Nanobody replacements against a bacterial DUF1292 domain-containing protein

A tyrosine on a strand, neighbored by the acidic side chains of a helix, marks this site on a bacterial DUF1292 domain-containing protein. Further strands and an aspartate-rich loop complete the surface facing the binder, a 118-residue nanobody.

Target sequence: MANENKKFVLCIENKDCDDLEIRKVYLVVPDLESEADGYLRIIDESGEDYLYPNSYFIPLQLSDEIKEVLSVSK

Starting nanobody: EVQLVESGGGLVQAGGSLRLSCAASGFLVRFHPMGWYRQAPGKQRVVVASINSYGTTNYPDSVKGRFTISRDNAKNTVYLQMNSLKPEDTAVYYCAKINQKMTSVAHWGQGTQVTVSS

All structures and binding effects here come from computation, not measurement. Numbering runs sequentially along each chain, without an antibody scheme.

Initially, the binder's CDR1 loop meets that tyrosine, target Y39, while CDR2 reaches target R41 and D49. CDR3 spans target loop residues D16, D18 and D19 and the nearby strands. Each step makes replacements in the current lead, meaning the best nanobody so far.

1. Would the Q100->I, K101->H variant bind less well than the starting design? Prediction: Yes, less well. Binder Q100 hydrogen-bonds to the backbone of target L51, and binder K101 forms a salt bridge with target D44. Isoleucine has no polar side-chain group and histidine is mostly neutral, so both links may be lost, though the variant's placement is uncertain.

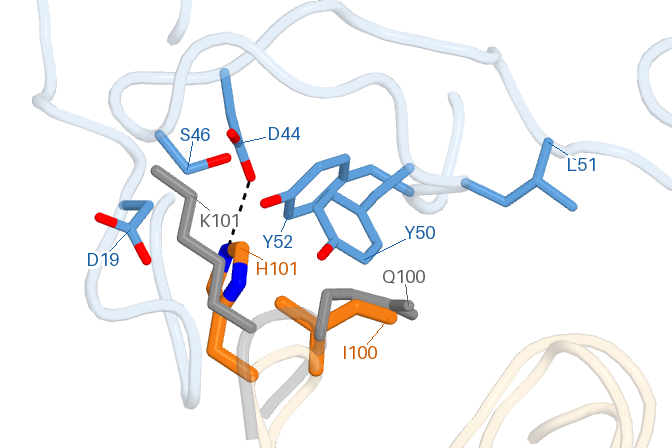
Q100->I and K101->H near target D19, D44, Y50 and L51, with old side chains gray, new ones orange and target residues blue. The close-ups each come from a single predicted structure, whose polar contacts are dashed; some don't hold up in repeat predictions, and the text doesn't count them.

2. Claim: F31->V with A106->F makes a better binder than the current lead. Agree or disagree? Prediction: Disagree; it binds worse. Binder F31 nestles among target S34, D37, Y39 and L51, while binder A106 touches target D16. No reliable structure emerges, but valine may underfill the first spot, or phenylalanine crowd the second.

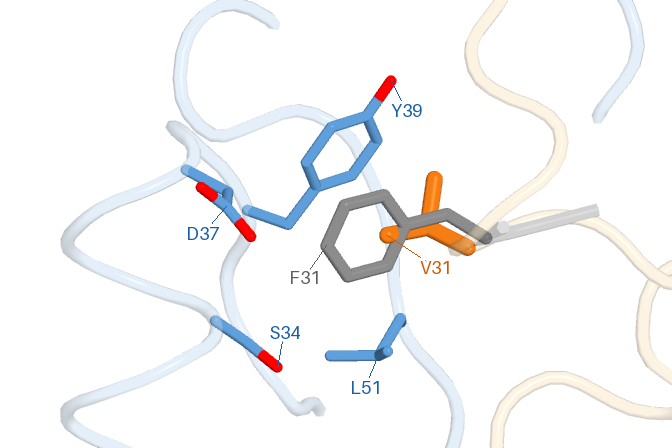
F31->V beside target S34, D37, Y39 and L51.

3. Does Y54->R with N99->K damage binding? Prediction: It does; binding suffers. Binder Y54 hydrogen-bonds to target R41 and D49, and binder N99 to target D18. Long, positive side chains may fail to reproduce those bonds, but their positions are unresolved and neither can be blamed alone.

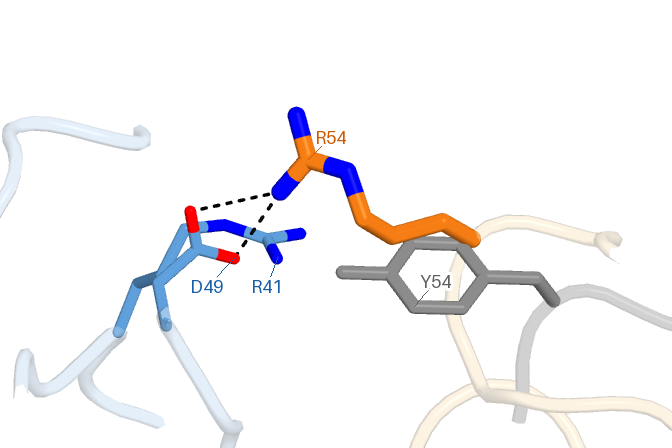
Y54->R beside target R41 and D49.

4. Should the pair L28->T and F31->H be avoided? Prediction: Yes, binding drops. In CDR1, L28 only grazes target D37 and Y39, whereas F31 rests against both. Smaller, more polar side chains plausibly cover this patch less well, although the variant cannot be placed reliably.

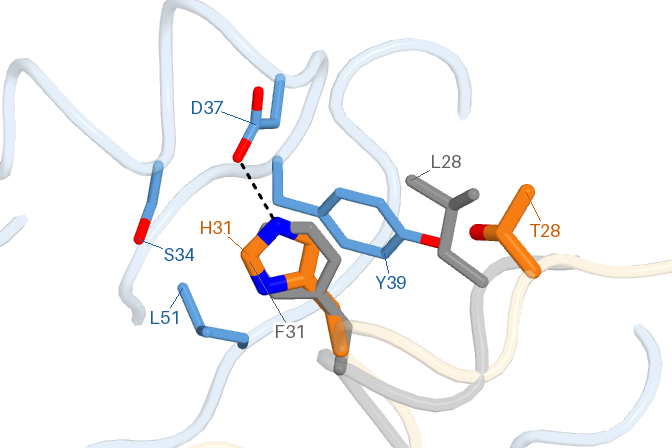
L28->T and F31->H near target S34, D37, Y39 and L51.

5. Does binding rise after Y54->E and K101->Y? Prediction: No, it falls sharply. Glutamate puts a negative charge where binder Y54 bonds to target D49, and tyrosine removes the positive charge paired with target D44. Repulsion and a lost salt bridge are likely causes, inferred from the lead's contacts alone.

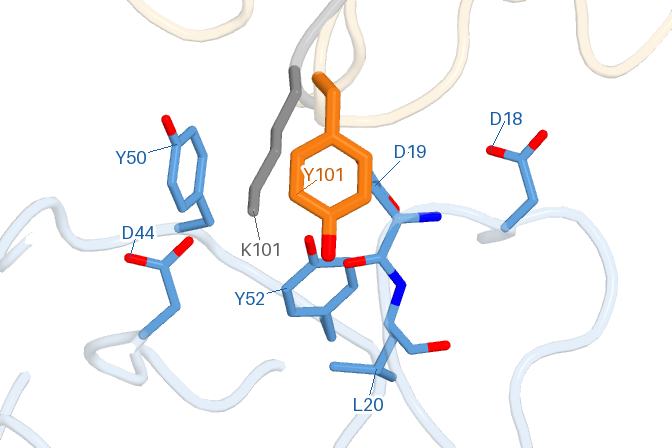
K101->Y, overlaid on the earlier design's pose, near target D19, D44 and Y50.

6. Would the K101->R, S104->K variant bind less well than the current lead? Prediction: Yes, less well. In CDR3, K101 fits against target D19 and Y50, and S104 hydrogen-bonds to target D18. The new arrangement is uncertain, but fit may matter more here than extra positive charge. The starting design remains the lead.

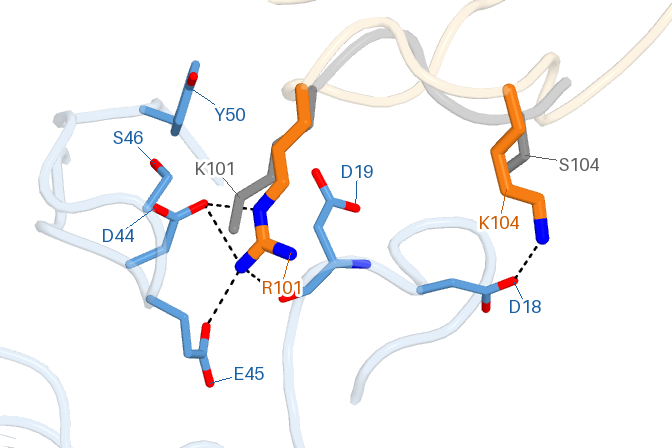
K101->R and S104->K near target D18, D19, D44 and Y50.

7. Claim: H32->N with Y54->R improves on the current lead. Agree or disagree? Prediction: Agree, it binds better. Binder N32 keeps histidine's hydrogen bond to target Y39 without its packing. Binder R54 forms a salt bridge with target D49, though close to the like-charged target R41. Elsewhere, binder L28 settles against target Y39 and binder R30 pairs with target E33, while binder K97 loses its bridge to target D16. Either replacement could supply the gain, and both carry forward.

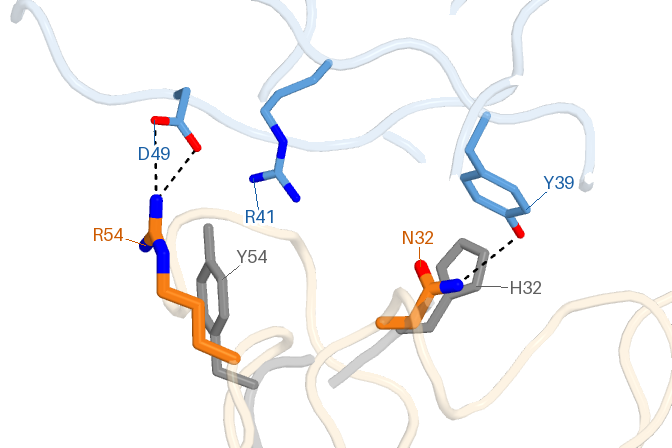
H32->N and Y54->R near target Y39, R41 and D49.

8. Do F27->I and S104->Y harm binding? Prediction: They do, severely. Binder F27 only brushes target Y39, but may support the shape of CDR1. Tyrosine may be too bulky where binder S104 bonds to target D18. Without a dependable structure, both explanations stay tentative.

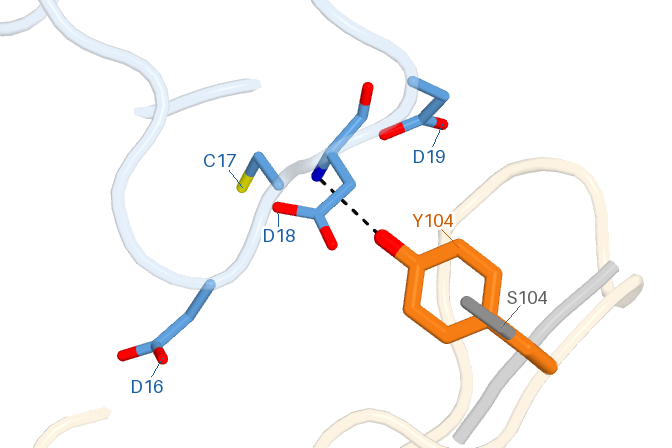
S104->Y beside target D16, C17, D18 and D19.

9. Should F31->M with K101->F be avoided? Prediction: Yes, binding drops steeply. Methionine removes the binder's ring beside target Y39 and L51, and phenylalanine cannot replace lysine's salt bridge to target D44. Either loss could matter; the new contacts are unknown.

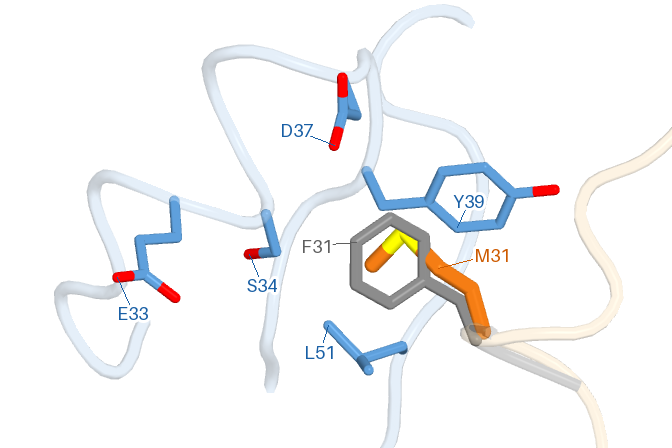
F31->M, overlaid on the earlier design's pose, near target S34, D37, Y39 and L51.

10. Does binding rise after S53->H and R54->Y? Prediction: Yes, it rises. In CDR2, S53 has no lasting contact, whereas H53 hydrogen-bonds to the backbone of target D49 and leans on target Y50. The restored binder Y54 trades the salt bridge to target D49 for a hydrogen bond and packing, and removes the positive charge beside target R41. Added contact and reduced repulsion may both help. This variant becomes the lead.

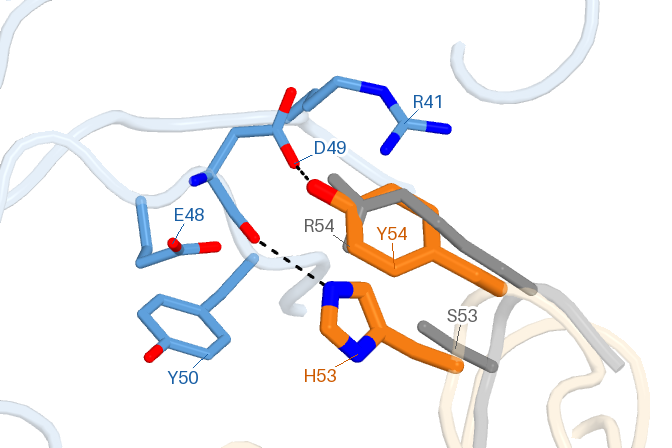
S53->H and R54->Y near target R41, E48, D49 and Y50.

11. Would the F31->Y, H107->R variant bind less well than the current lead? Prediction: No, it would bind better. Binder Y31 retains phenylalanine's packing and adds a hydrogen bond to target D37, a good partner for a hydroxyl. In CDR3, R107 forms a salt bridge with target D16 in place of histidine's hydrogen bond and packing. Both replacements join the lead.

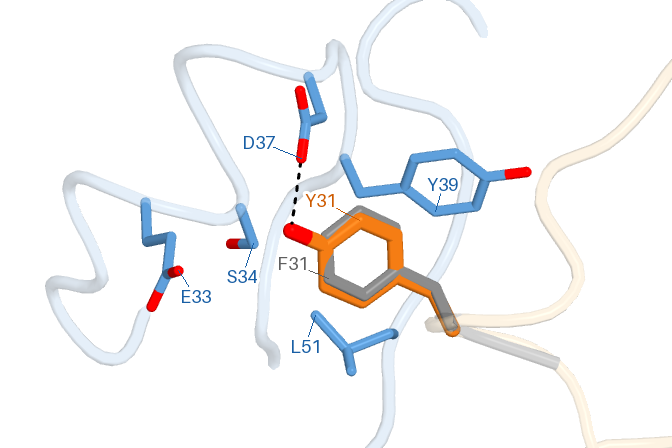
F31->Y beside target S34, D37, Y39 and L51.

12. Claim: N58->D with R107->H gives a better binder than the current lead. Agree or disagree? Prediction: Disagree; it is about equal. Binder position 58 makes no persistent contact in either form, and binder H107 regains its hydrogen bond and packing with target D16. This hints that binder Y31 matters more in the previous gain, unless the present replacements offset each other. The lead keeps N58 and R107.

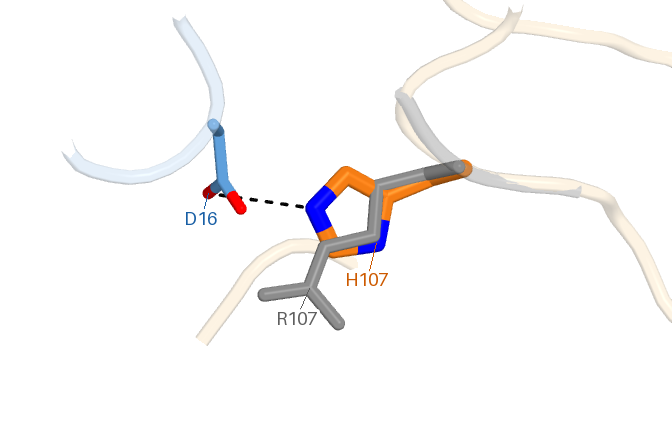
R107->H beside target D16.

13. Do R30->M and Y31->R damage binding? Prediction: They do; binding suffers. Binder M30 gives up the salt bridge to target E33 and merely skims target D37. Binder R31 bonds to target S34 and pairs with target D37, but approaches the positive target R41, while binder R107 nears target K15. The lost bridge and like charges may outweigh the new contacts.

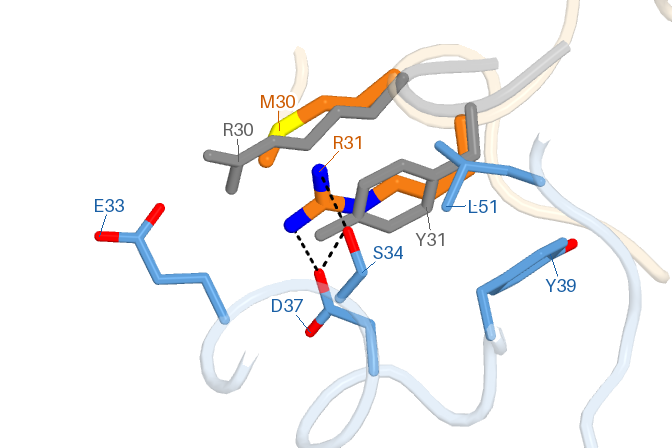
R30->M and Y31->R near target E33, S34, D37 and Y39.

14. Should R30->H with A106->K be avoided? Prediction: Yes, binding drops. Where binder A106 hardly reaches target D16, lysine rests against it and forms a salt bridge with target D18. However, binder H30 loses hold of target E33, and binder R107 again nears target K15. The new bridge apparently does not repay those costs.

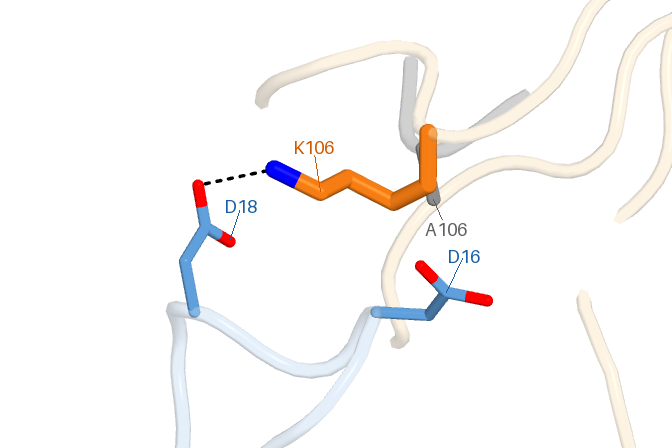
A106->K beside target D16 and D18.

15. Does binding rise after L28->P and H53->G? Prediction: No, it falls a long way. Binder P28 still touches target Y39 but loses leucine's backbone hydrogen bond to it, consistent with proline's lack of an amide hydrogen. Contact with target D37 also goes, and binder G53 gives up histidine's contacts with target D49 and Y50. New bonds from binder Y54 and K97 seem insufficient to compensate.

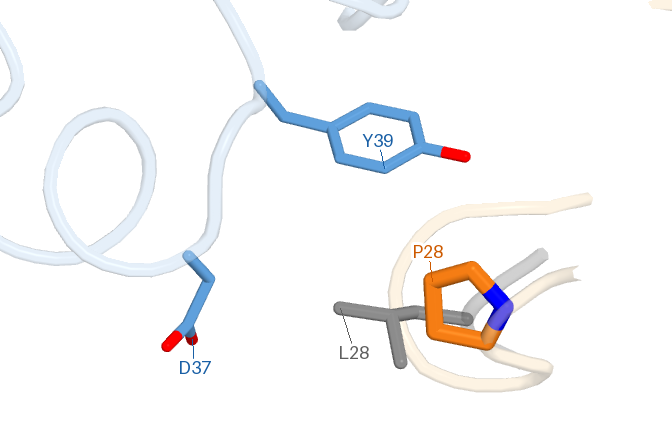
L28->P beside target D37 and Y39.

16. Would the Y31->V, N99->Q variant bind less well than the current lead? Prediction: Yes, far less well. Valine lacks the ring and hydroxyl that binder Y31 offers target Y39 and D37. Glutamine's extra carbon may misalign the bond from binder N99 to target D18. No trustworthy structure is available to check either idea.

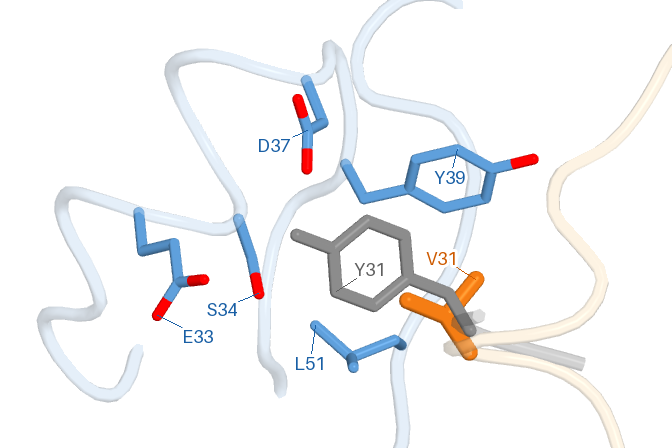
Y31->V beside target S34, D37, Y39 and L51.

17. Claim: H53->N with Y54->E outperforms the current lead. Agree or disagree? Prediction: Disagree; it binds worse. Both CDR2 hydrogen bonds to target D49 disappear, along with histidine's contact with target Y50. Binder N53 only grazes target L51, and binder E54 finds no stable partner, perhaps because target D49 repels it. The lead is unchanged.

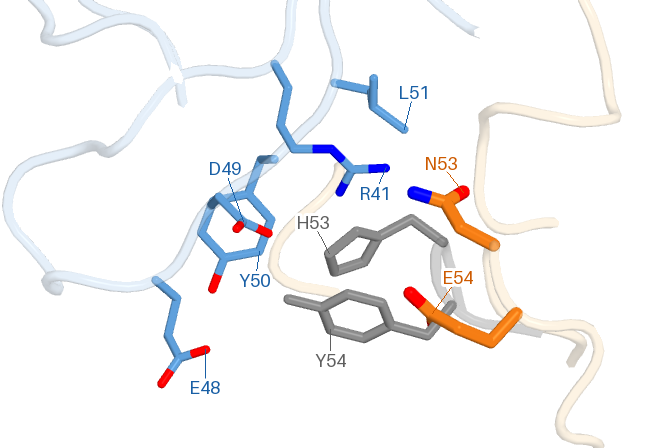
H53->N and Y54->E near target R41, D49, Y50 and L51.

The best design overall comes from step 11 and differs from the start by F31->Y, H32->N, S53->H and H107->R. It is predicted to bind far better than the start, with moderate confidence in the modelled interface.

Final nanobody: EVQLVESGGGLVQAGGSLRLSCAASGFLVRYNPMGWYRQAPGKQRVVVASINHYGTTNYPDSVKGRFTISRDNAKNTVYLQMNSLKPEDTAVYYCAKINQKMTSVARWGQGTQVTVSS

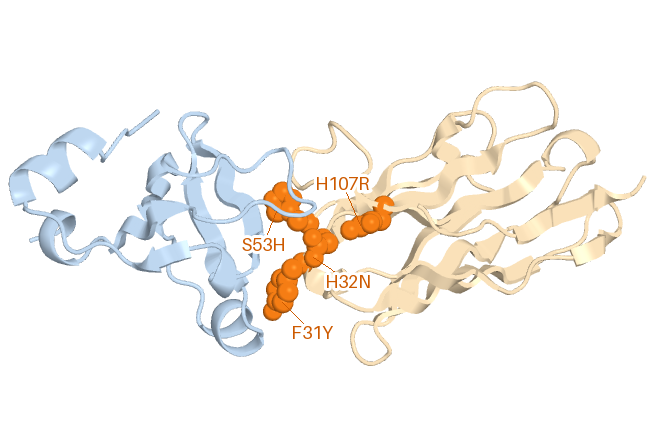
The final complex, with the target pale blue, the binder pale orange and side chains that differ from the start as orange spheres.

Around target Y39, the predictions favor a large aromatic residue at binder position 31, with tyrosine also bonding to target D37. Binder L28 and N32 add contacts to target Y39, and binder R30 supplies a positive partner for target E33. Along target D49 and Y50, they favor rings that can hydrogen-bond, as binder H53 and Y54 do.

In CDR3, the predictions favor short polar N99 and S104 for target D18, Q100 for the backbone of target L51, and K101 for target D44. Either arginine or histidine at binder position 107 appears to suit target D16.

Because replacements come in pairs, these preferences are inferences. The predictions argue against small or nonaromatic residues at binder position 31, proline at 28, glycine at 53, glutamate at 54, bulk at 104, and giving up binder R30 or K101. Even on this acidic target, added positive charge is not expected to make up for poor fit or lost contacts.